Biochemist: How does this 88-residue minibinder sit on its target, a cytochrome c domain-containing protein?

Target: MKKLLSIFIVLILAGCKSDKKNDQENSATEKTALHNPEVQESFSRGAKIYNNFCATCHLSNGEGIENAFPPIAGSDWLTDKRTETIRAVKHGLKGPIEVNGIEYNSLMPAMGLSDQEVTDVLNYIFYAWDNNVEDPATLEEVKSVKE

Starting binder: SIKELERQIRRLEKQAKEMLEWFLEERERQIRQIRREQRESGSSKLTKRQQKKVKGLKAFLAAYKDRVRFLARLRKELRRMKRRARRQ

Here is the predicted structure of the unmutated complex.
């Protein structure tokens, strides 16, 4: 007595949830602040300032250098420490800080930028790469931040 | 303008001096700290923490050197602008 009942159960575990986020094309966020022509012009001037004064340490991609210079791209300082970010660009920064949960202890010298140049480079870093800070920097705000 | 570039060069020269002074002080501090920690542990092998500090200091020195090269380019541009201004 041979009964070969071939039960082919194609019961493939239903891949219940397919997380389709994480597409590179969809990670390019529309940056509403750059629709304002004044902000866009500030951003463009800021790009030149960034390349001349900042990219040496923070790199053109804003990722910084492990153990030496923190990232600006994706930095929690842009959202959580806005005033401290402005002060660092205006006046420099020394001593231990924490960026994205990582400690850095280095020197960022003051670059001797004017308040308008500080405003412009802040608007560059606020909207460069994947950064998209809600409010652009203004000259008035930059002037108000003291050492 | 010539005056604007002169001002930018002075800003960067002051900052380059500050970077070098900090680097030299930090290098001496790190050497002393590493030697002390090696005596206490009995090991001449760098810890992970010590390796990270050395790597960071090397990156800082590279950034300083890059600033010096940038200054050299700006000084060259300033000389070129001054020559053009003399010719009218």
């Amino acid at each position: 007595m041979k009964k070969l009942l071939s039960i082919f159960i194609v019961l493939i575990l239903a891949g219940c949830k397919s997380d389709k986020k994480n597409d590179q094309e969809n990670s390019a966020t529309e940056k509403t602040a750059l629709h304002n022509p004044e902000v866009q012009e500030s951003f463009s001037r800021g790009a030149k300032i960034y390349n001349n004064f900042c990219a040496t340490c923070h790199l053109s991609n804003g990722e910084g250098i492990e153990n030496a210079f923190p990232p600006i791209a994706g930095s929690d300082w842009l959202t959580d420490k806005r005033t401290e970010t402005i002060r660092a660009v205006k006046h420099g920064l020394k001593g231990p800080i924490e960026v994205n949960g990582i400690e850095y202890n280095s020197l960022m010298p003051a670059m001797g930028l004017s308040d308008q140049e500080v405003t412009d480079v802040l608007n560059y870093i606020f909207y460069a790469w994947d950064n998209n800070v809600e409010d652009p920097a203004t000259l008035e705000e930059v002037k108000s931040v003291k050492e | 303008s010539i005056k604007e570039l002169e001002r930018q060069i002075r800003r960067l020269e002051k900052q380059a001096k500050e970077m070098l002074e900090w680097f030299l002080e930090e290098r001496e501090r790190q050497i002393r700290q590493i030697r002390r920690e090696q005596r206490e542990s009995g090991s001449s092998k760098l810890t992970k923490r010590q390796q990270k500090k050395v790597k960071g200091l090397k990156a800082f020195l590279a950034a300083y050197k890059d600033r010096v090269r940038f200054l050299a380019r700006l000084r060259k541009e300033l000389r070129r602008m001054k020559r053009r201004a003399r010719r009218q």

Structural biologist: Two helices lie against a surface made mostly of loops. On binder helix 1, Arg11, Leu12, Gln15 and Trp22 meet target Phe53, Glu117 and the loop from Ser106 to Gly112. On helix 2, Phe60 and Ala63 rest against target Phe69, while Arg67 hydrogen-bonds to the target's Phe53 backbone. All structures and outcomes here are computed and would need confirming by experiment. Each trial is compared with the parent, the best design so far.

Biochemist: Does R67W+F70L leave affinity intact?

Structural biologist: No, predicted affinity drops. Binder Trp67 lies against target Met111 but lacks arginine's hydrogen bond to Phe53. Leu70, like phenylalanine, only grazes target Asn52. The lost bond may matter, though neither substitution is isolated.

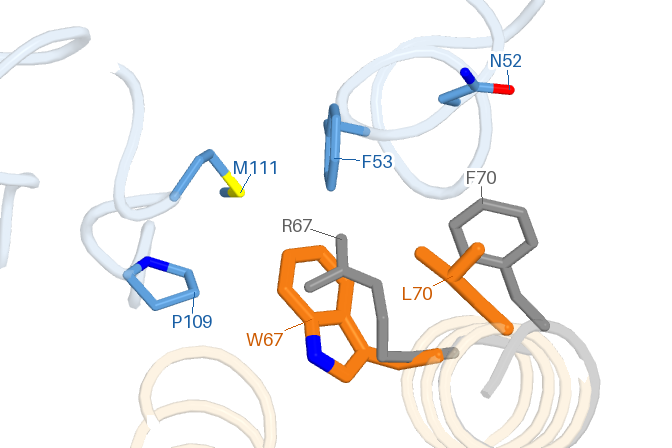
R67W+F70L beside target Asn52, Phe53, Pro109 and Met111, with old side chains gray, new ones orange and target residues blue. In every panel, a dashed line is a polar contact in that particular model; only those that persist from model to model count as bonds in the text.

Biochemist: Would R11K+W22Y hurt how the binder sticks?

Structural biologist: Yes, it's predicted to hurt badly. In the parent, Arg11 forms a salt bridge with target Glu117 and hydrogen-bonds to the Gly112 backbone, while Trp22 covers target Ser106 and Leu107. The variant cannot be placed reliably. Lysine's shorter reach or tyrosine's smaller ring could be responsible.

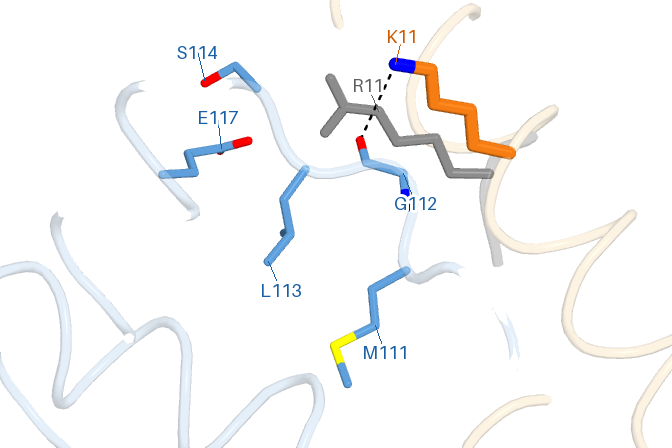
R11K beside target Gly112 and Glu117.

Biochemist: Tell me whether D66H+R67F gains or loses affinity.

Structural biologist: It loses a great deal in the prediction. Binder Asp66 only brushes target Thr56, while Arg67 donates a hydrogen bond that a phenylalanine side chain cannot. With no dependable pose, the cause stays uncertain.

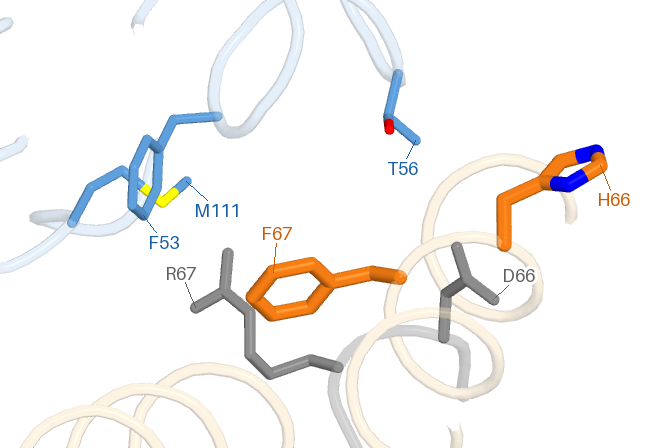
D66H+R67F beside target Phe53, Thr56 and Met111.

Biochemist: If we introduce F60W+D66Y, should we expect improvement?

Structural biologist: No, expect a steep decline. Binder Trp60 keeps phenylalanine's packing against target Phe69 and Leu107, adding hydrogen bonds to Ser106 and the Leu107 backbone. Binder Tyr66 now leans on target Thr56. These contacts don't explain the decline.

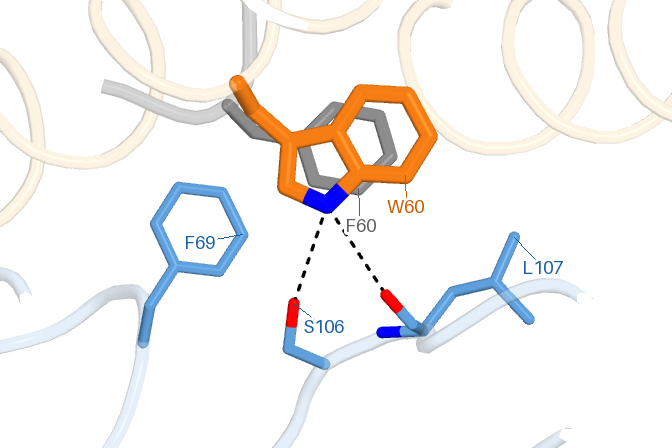
F60W beside target Phe69, Ser106 and Leu107.

Biochemist: Could Q8V+K52Y give a tighter hold?

Structural biologist: No, the modelled hold is much looser. The parent's Gln8 skims target Phe53, and its Lys52 lies against target Asn67. Both substitutions reduce polarity, but the variant's placement is too uncertain to show why it suffers.

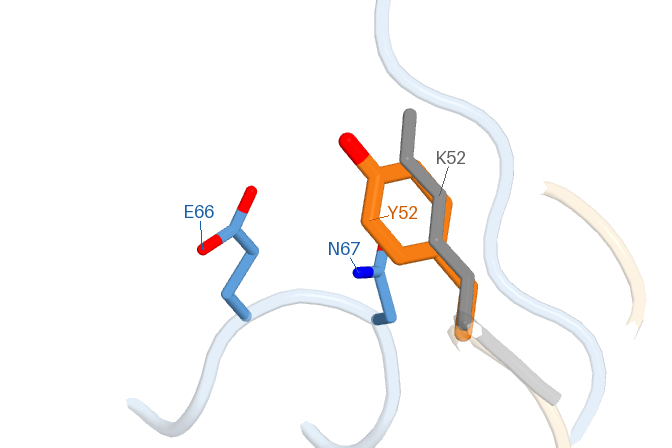
K52Y beside target Glu66 and Asn67.

Biochemist: Does W22N preserve affinity?

Structural biologist: No, computed affinity falls sharply. Binder Trp22 spreads its broad ring over target Ser106 and Leu107. Small, polar asparagine probably cannot replace that cover, although no trustworthy pose emerges.

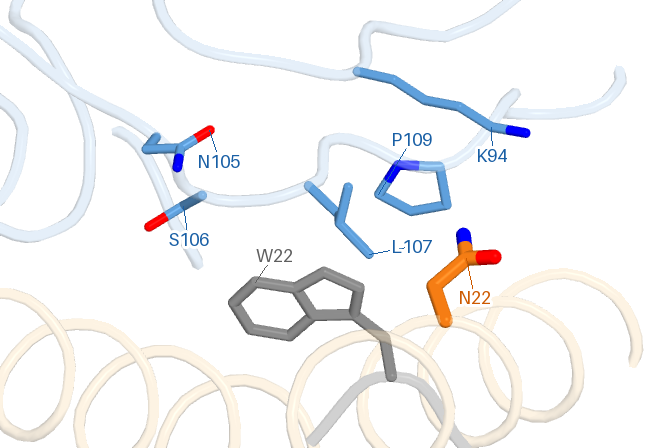
W22N beside target Ser106, Leu107 and Pro109.

Biochemist: Would R11K+F70H hurt binding?

Structural biologist: Yes, it's predicted to hurt severely, and the new contacts are unresolved. Lysine keeps the charge at binder position 11 but lacks the branched guanidinium group that may help arginine engage both target Gly112 and Glu117. Histidine replaces a ring at the fringe of target Asn52 and could also contribute.

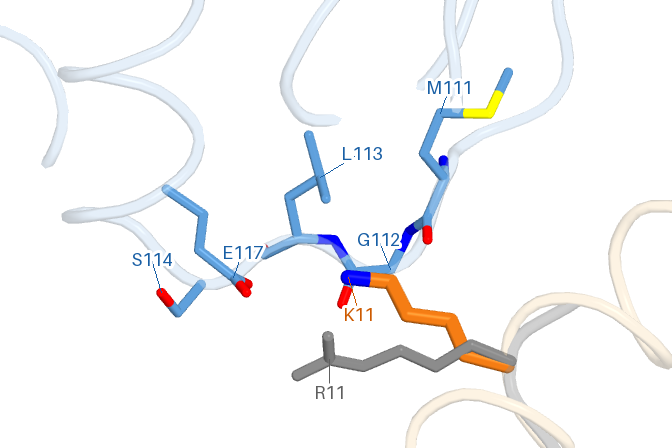
R11K laid onto the parent's pose, beside target Gly112 and Glu117.

Biochemist: Does L12I+R67P gain or lose affinity?

Structural biologist: It's predicted to lose heavily. Isoleucine changes the shape that binder Leu12 presents to target Phe53. Proline removes Arg67's hydrogen bond to that same target residue and probably distorts helix 2. No reliable structure is available to check either idea.

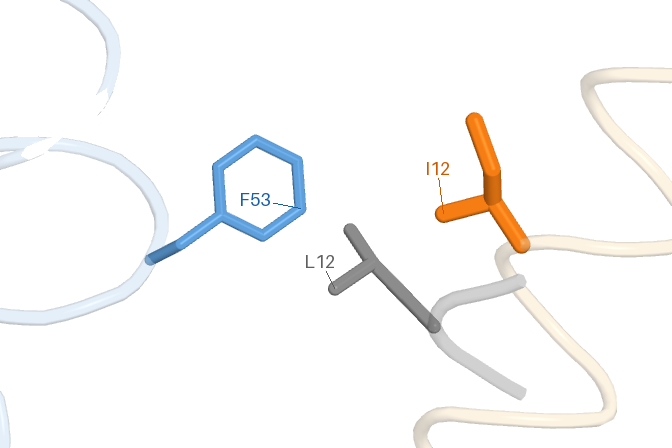
L12I laid onto the parent's pose, beside target Phe53.

Biochemist: Should we expect K52S+A59I to improve the binder?

Structural biologist: No, expect a decline. Binder Ile59 packs against target Thr56, Cys57, Ile65 and Phe69, where alanine made little contact, while Ser52 only grazes target Asn67 and its neighbours. The pose shifts: binder Arg67 gains target Ala110 and Met111, and Phe70 gains target Phe53. However, binder Arg11 loses its salt bridge and hydrogen bond, and Leu12 leaves target Phe53. Those losses may outweigh the new packing.

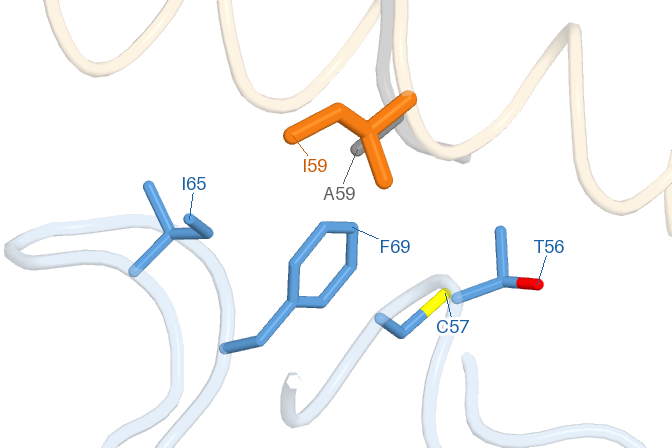
A59I beside target Thr56, Cys57, Ile65 and Phe69, with the parent laid onto the new pose.

Biochemist: Could R11L+G56W tighten the hold?

Structural biologist: No, a looser hold is predicted. Binder Trp56 covers target Asn67, Ala68 and Ser106, where glycine offered almost nothing. Leu11 touches target Phe53 and Gly112 but cannot make arginine's polar bonds. Binder Arg7 picks up the salt bridge to target Glu117, perhaps only partly compensating.

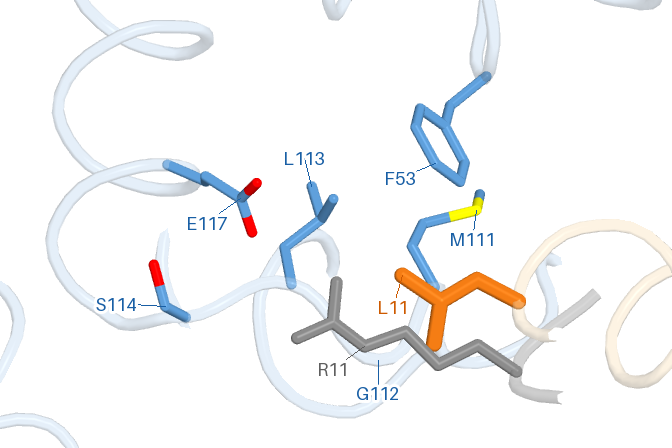
R11L beside target Phe53, Gly112 and Glu117.

Biochemist: Does F60I leave affinity intact?

Structural biologist: No, predicted affinity drops steeply, with no clear binding pose. Binder Phe60 contacts target Phe69 and Leu107, which lie on separate loops. Isoleucine is hydrophobic too, but is probably too short to span them as the flat ring does.

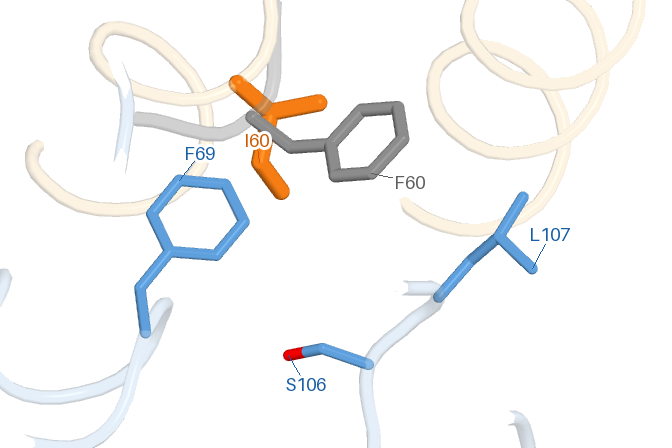
F60I beside target Phe69, Ser106 and Leu107.

Biochemist: Would E18R+F70V hurt how it sticks?

Structural biologist: Yes, a large loss is predicted. Binder Glu18 hardly reaches target Leu107 and Pro109, and Phe70 hardly reaches target Asn52. One substitution reverses a charge and the other introduces a poor helix former, but those faint contacts and an uncertain pose leave the result unexplained.

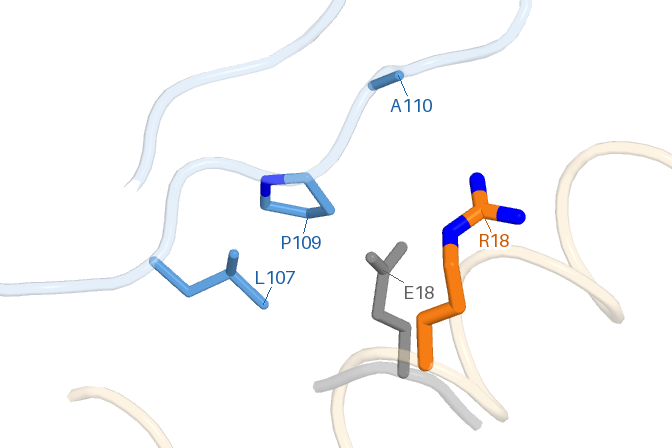
E18R beside target Leu107, Pro109 and Ala110.

Biochemist: Tell me whether Q15I gains or loses affinity.

Structural biologist: It gains a great deal of predicted affinity and becomes the parent. Binder Gln15 packs against target Pro109 and Met111 and hydrogen-bonds to the backbone of Ala110 and Met111. Ile15 gives up those bonds, keeps the packing and adds target Phe53. This nonpolar patch apparently suits a hydrophobic side chain better than an amide, which must shed water to enter.

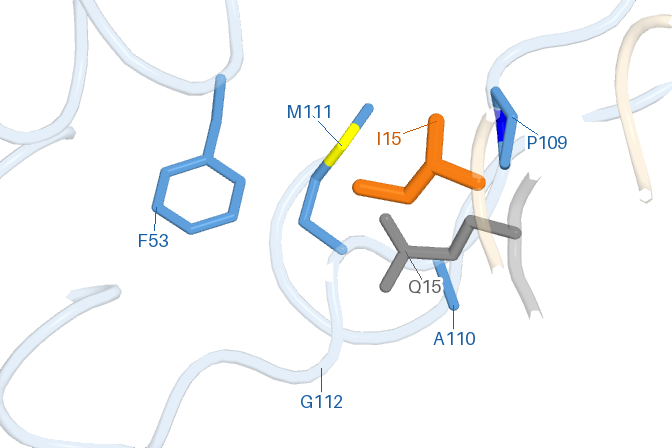
Q15I beside target Phe53, Pro109 and Met111.

Biochemist: If we introduce I15Q+A63G, should we expect improvement?

Structural biologist: No, expect a large decline, with no settled pose. Restoring glutamine undoes the previous trial's gain. Glycine also removes the methyl group that binder Ala63 rests on target Phe69 and may loosen the helix, though its share is unknown.

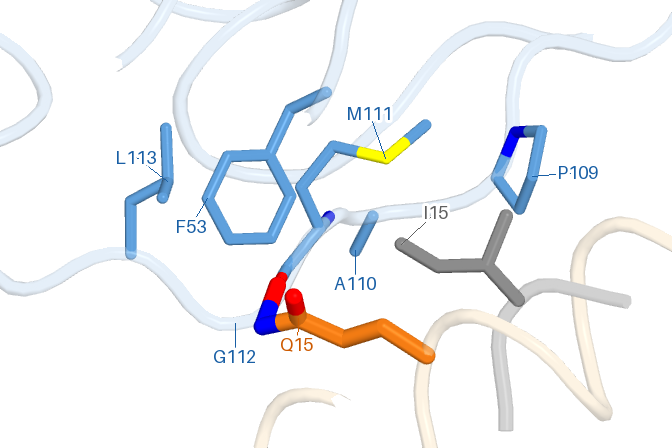
I15Q beside target Phe53, Pro109 and Met111.

Biochemist: Could R49K+F70Q give a tighter hold?

Structural biologist: Yes, the modelled hold is tighter, and both substitutions join Q15I in the parent. Binder Phe70, which packs against target Asn52 in the Q15I design, gives way to a glutamine that hydrogen-bonds to that residue's backbone. Binder Arg67 gains a bond there too. Position 49 makes no lasting target contact either way, so the new bonds are a plausible explanation, but neither substitution is tested alone.

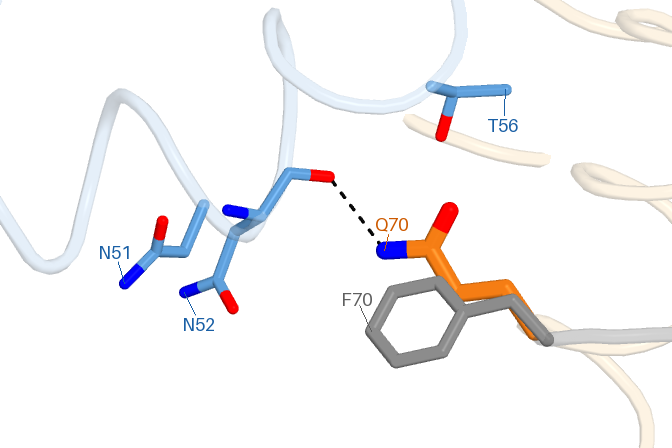
F70Q beside target Asn51, Asn52 and Thr56.

Biochemist: Does W22L leave affinity intact?

Structural biologist: No, computed affinity falls sharply. Binder Leu22 sits on target Pro109 instead of Ser106 and Leu107. Ile15 loses target Pro109, and Arg67 loses target Thr56. Binder Glu25 gains a salt bridge with target Lys94, and Glu26 reaches target Asn105 and Leu107, but these apparently cannot replace the broad ring.

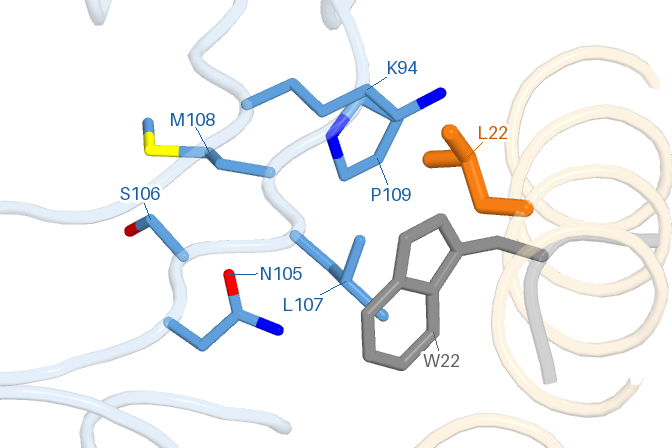
W22L beside target Lys94, Asn105, Ser106, Leu107 and Pro109.

Biochemist: Which design ranks best overall?

Structural biologist: Q15I+R49K+F70Q, which has a confidently modelled interface and is predicted to bind far better than the start.

Final binder: SIKELERQIRRLEKIAKEMLEWFLEERERQIRQIRREQRESGSSKLTKKQQKKVKGLKAFLAAYKDRVRQLARLRKELRRMKRRARRQ

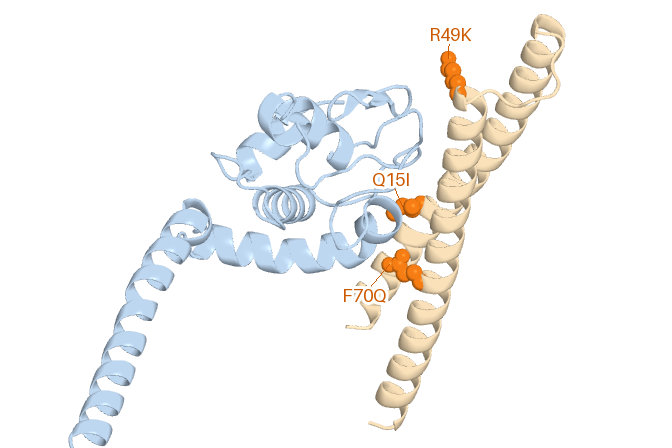
The final complex, with the target pale blue, the binder pale orange and the Q15I+R49K+F70Q side chains as orange spheres.

Biochemist: What does this target want from a binder?

Structural biologist: The predictions favor a hydrophobic centre: Ile15 against target Phe53, Pro109 and Met111, Trp22 over target Ser106 and Leu107, and Phe60 across target Phe69 and Leu107. Single substitutions support each choice.

Around that centre, on the weaker evidence of paired substitutions, they favor Leu12 and Ala63 for packing, Arg11 for target Gly112 and Glu117, and hydrogen-bond donors at 67 and 70 for the target backbone around Asn52 and Phe53. They argue against shrinking the rings at 22 and 60, replacing either interface arginine, or putting proline or glycine into helix 2. Variants with more bulk at 56, 59, 60 or 66 also rank lower, despite their added contacts.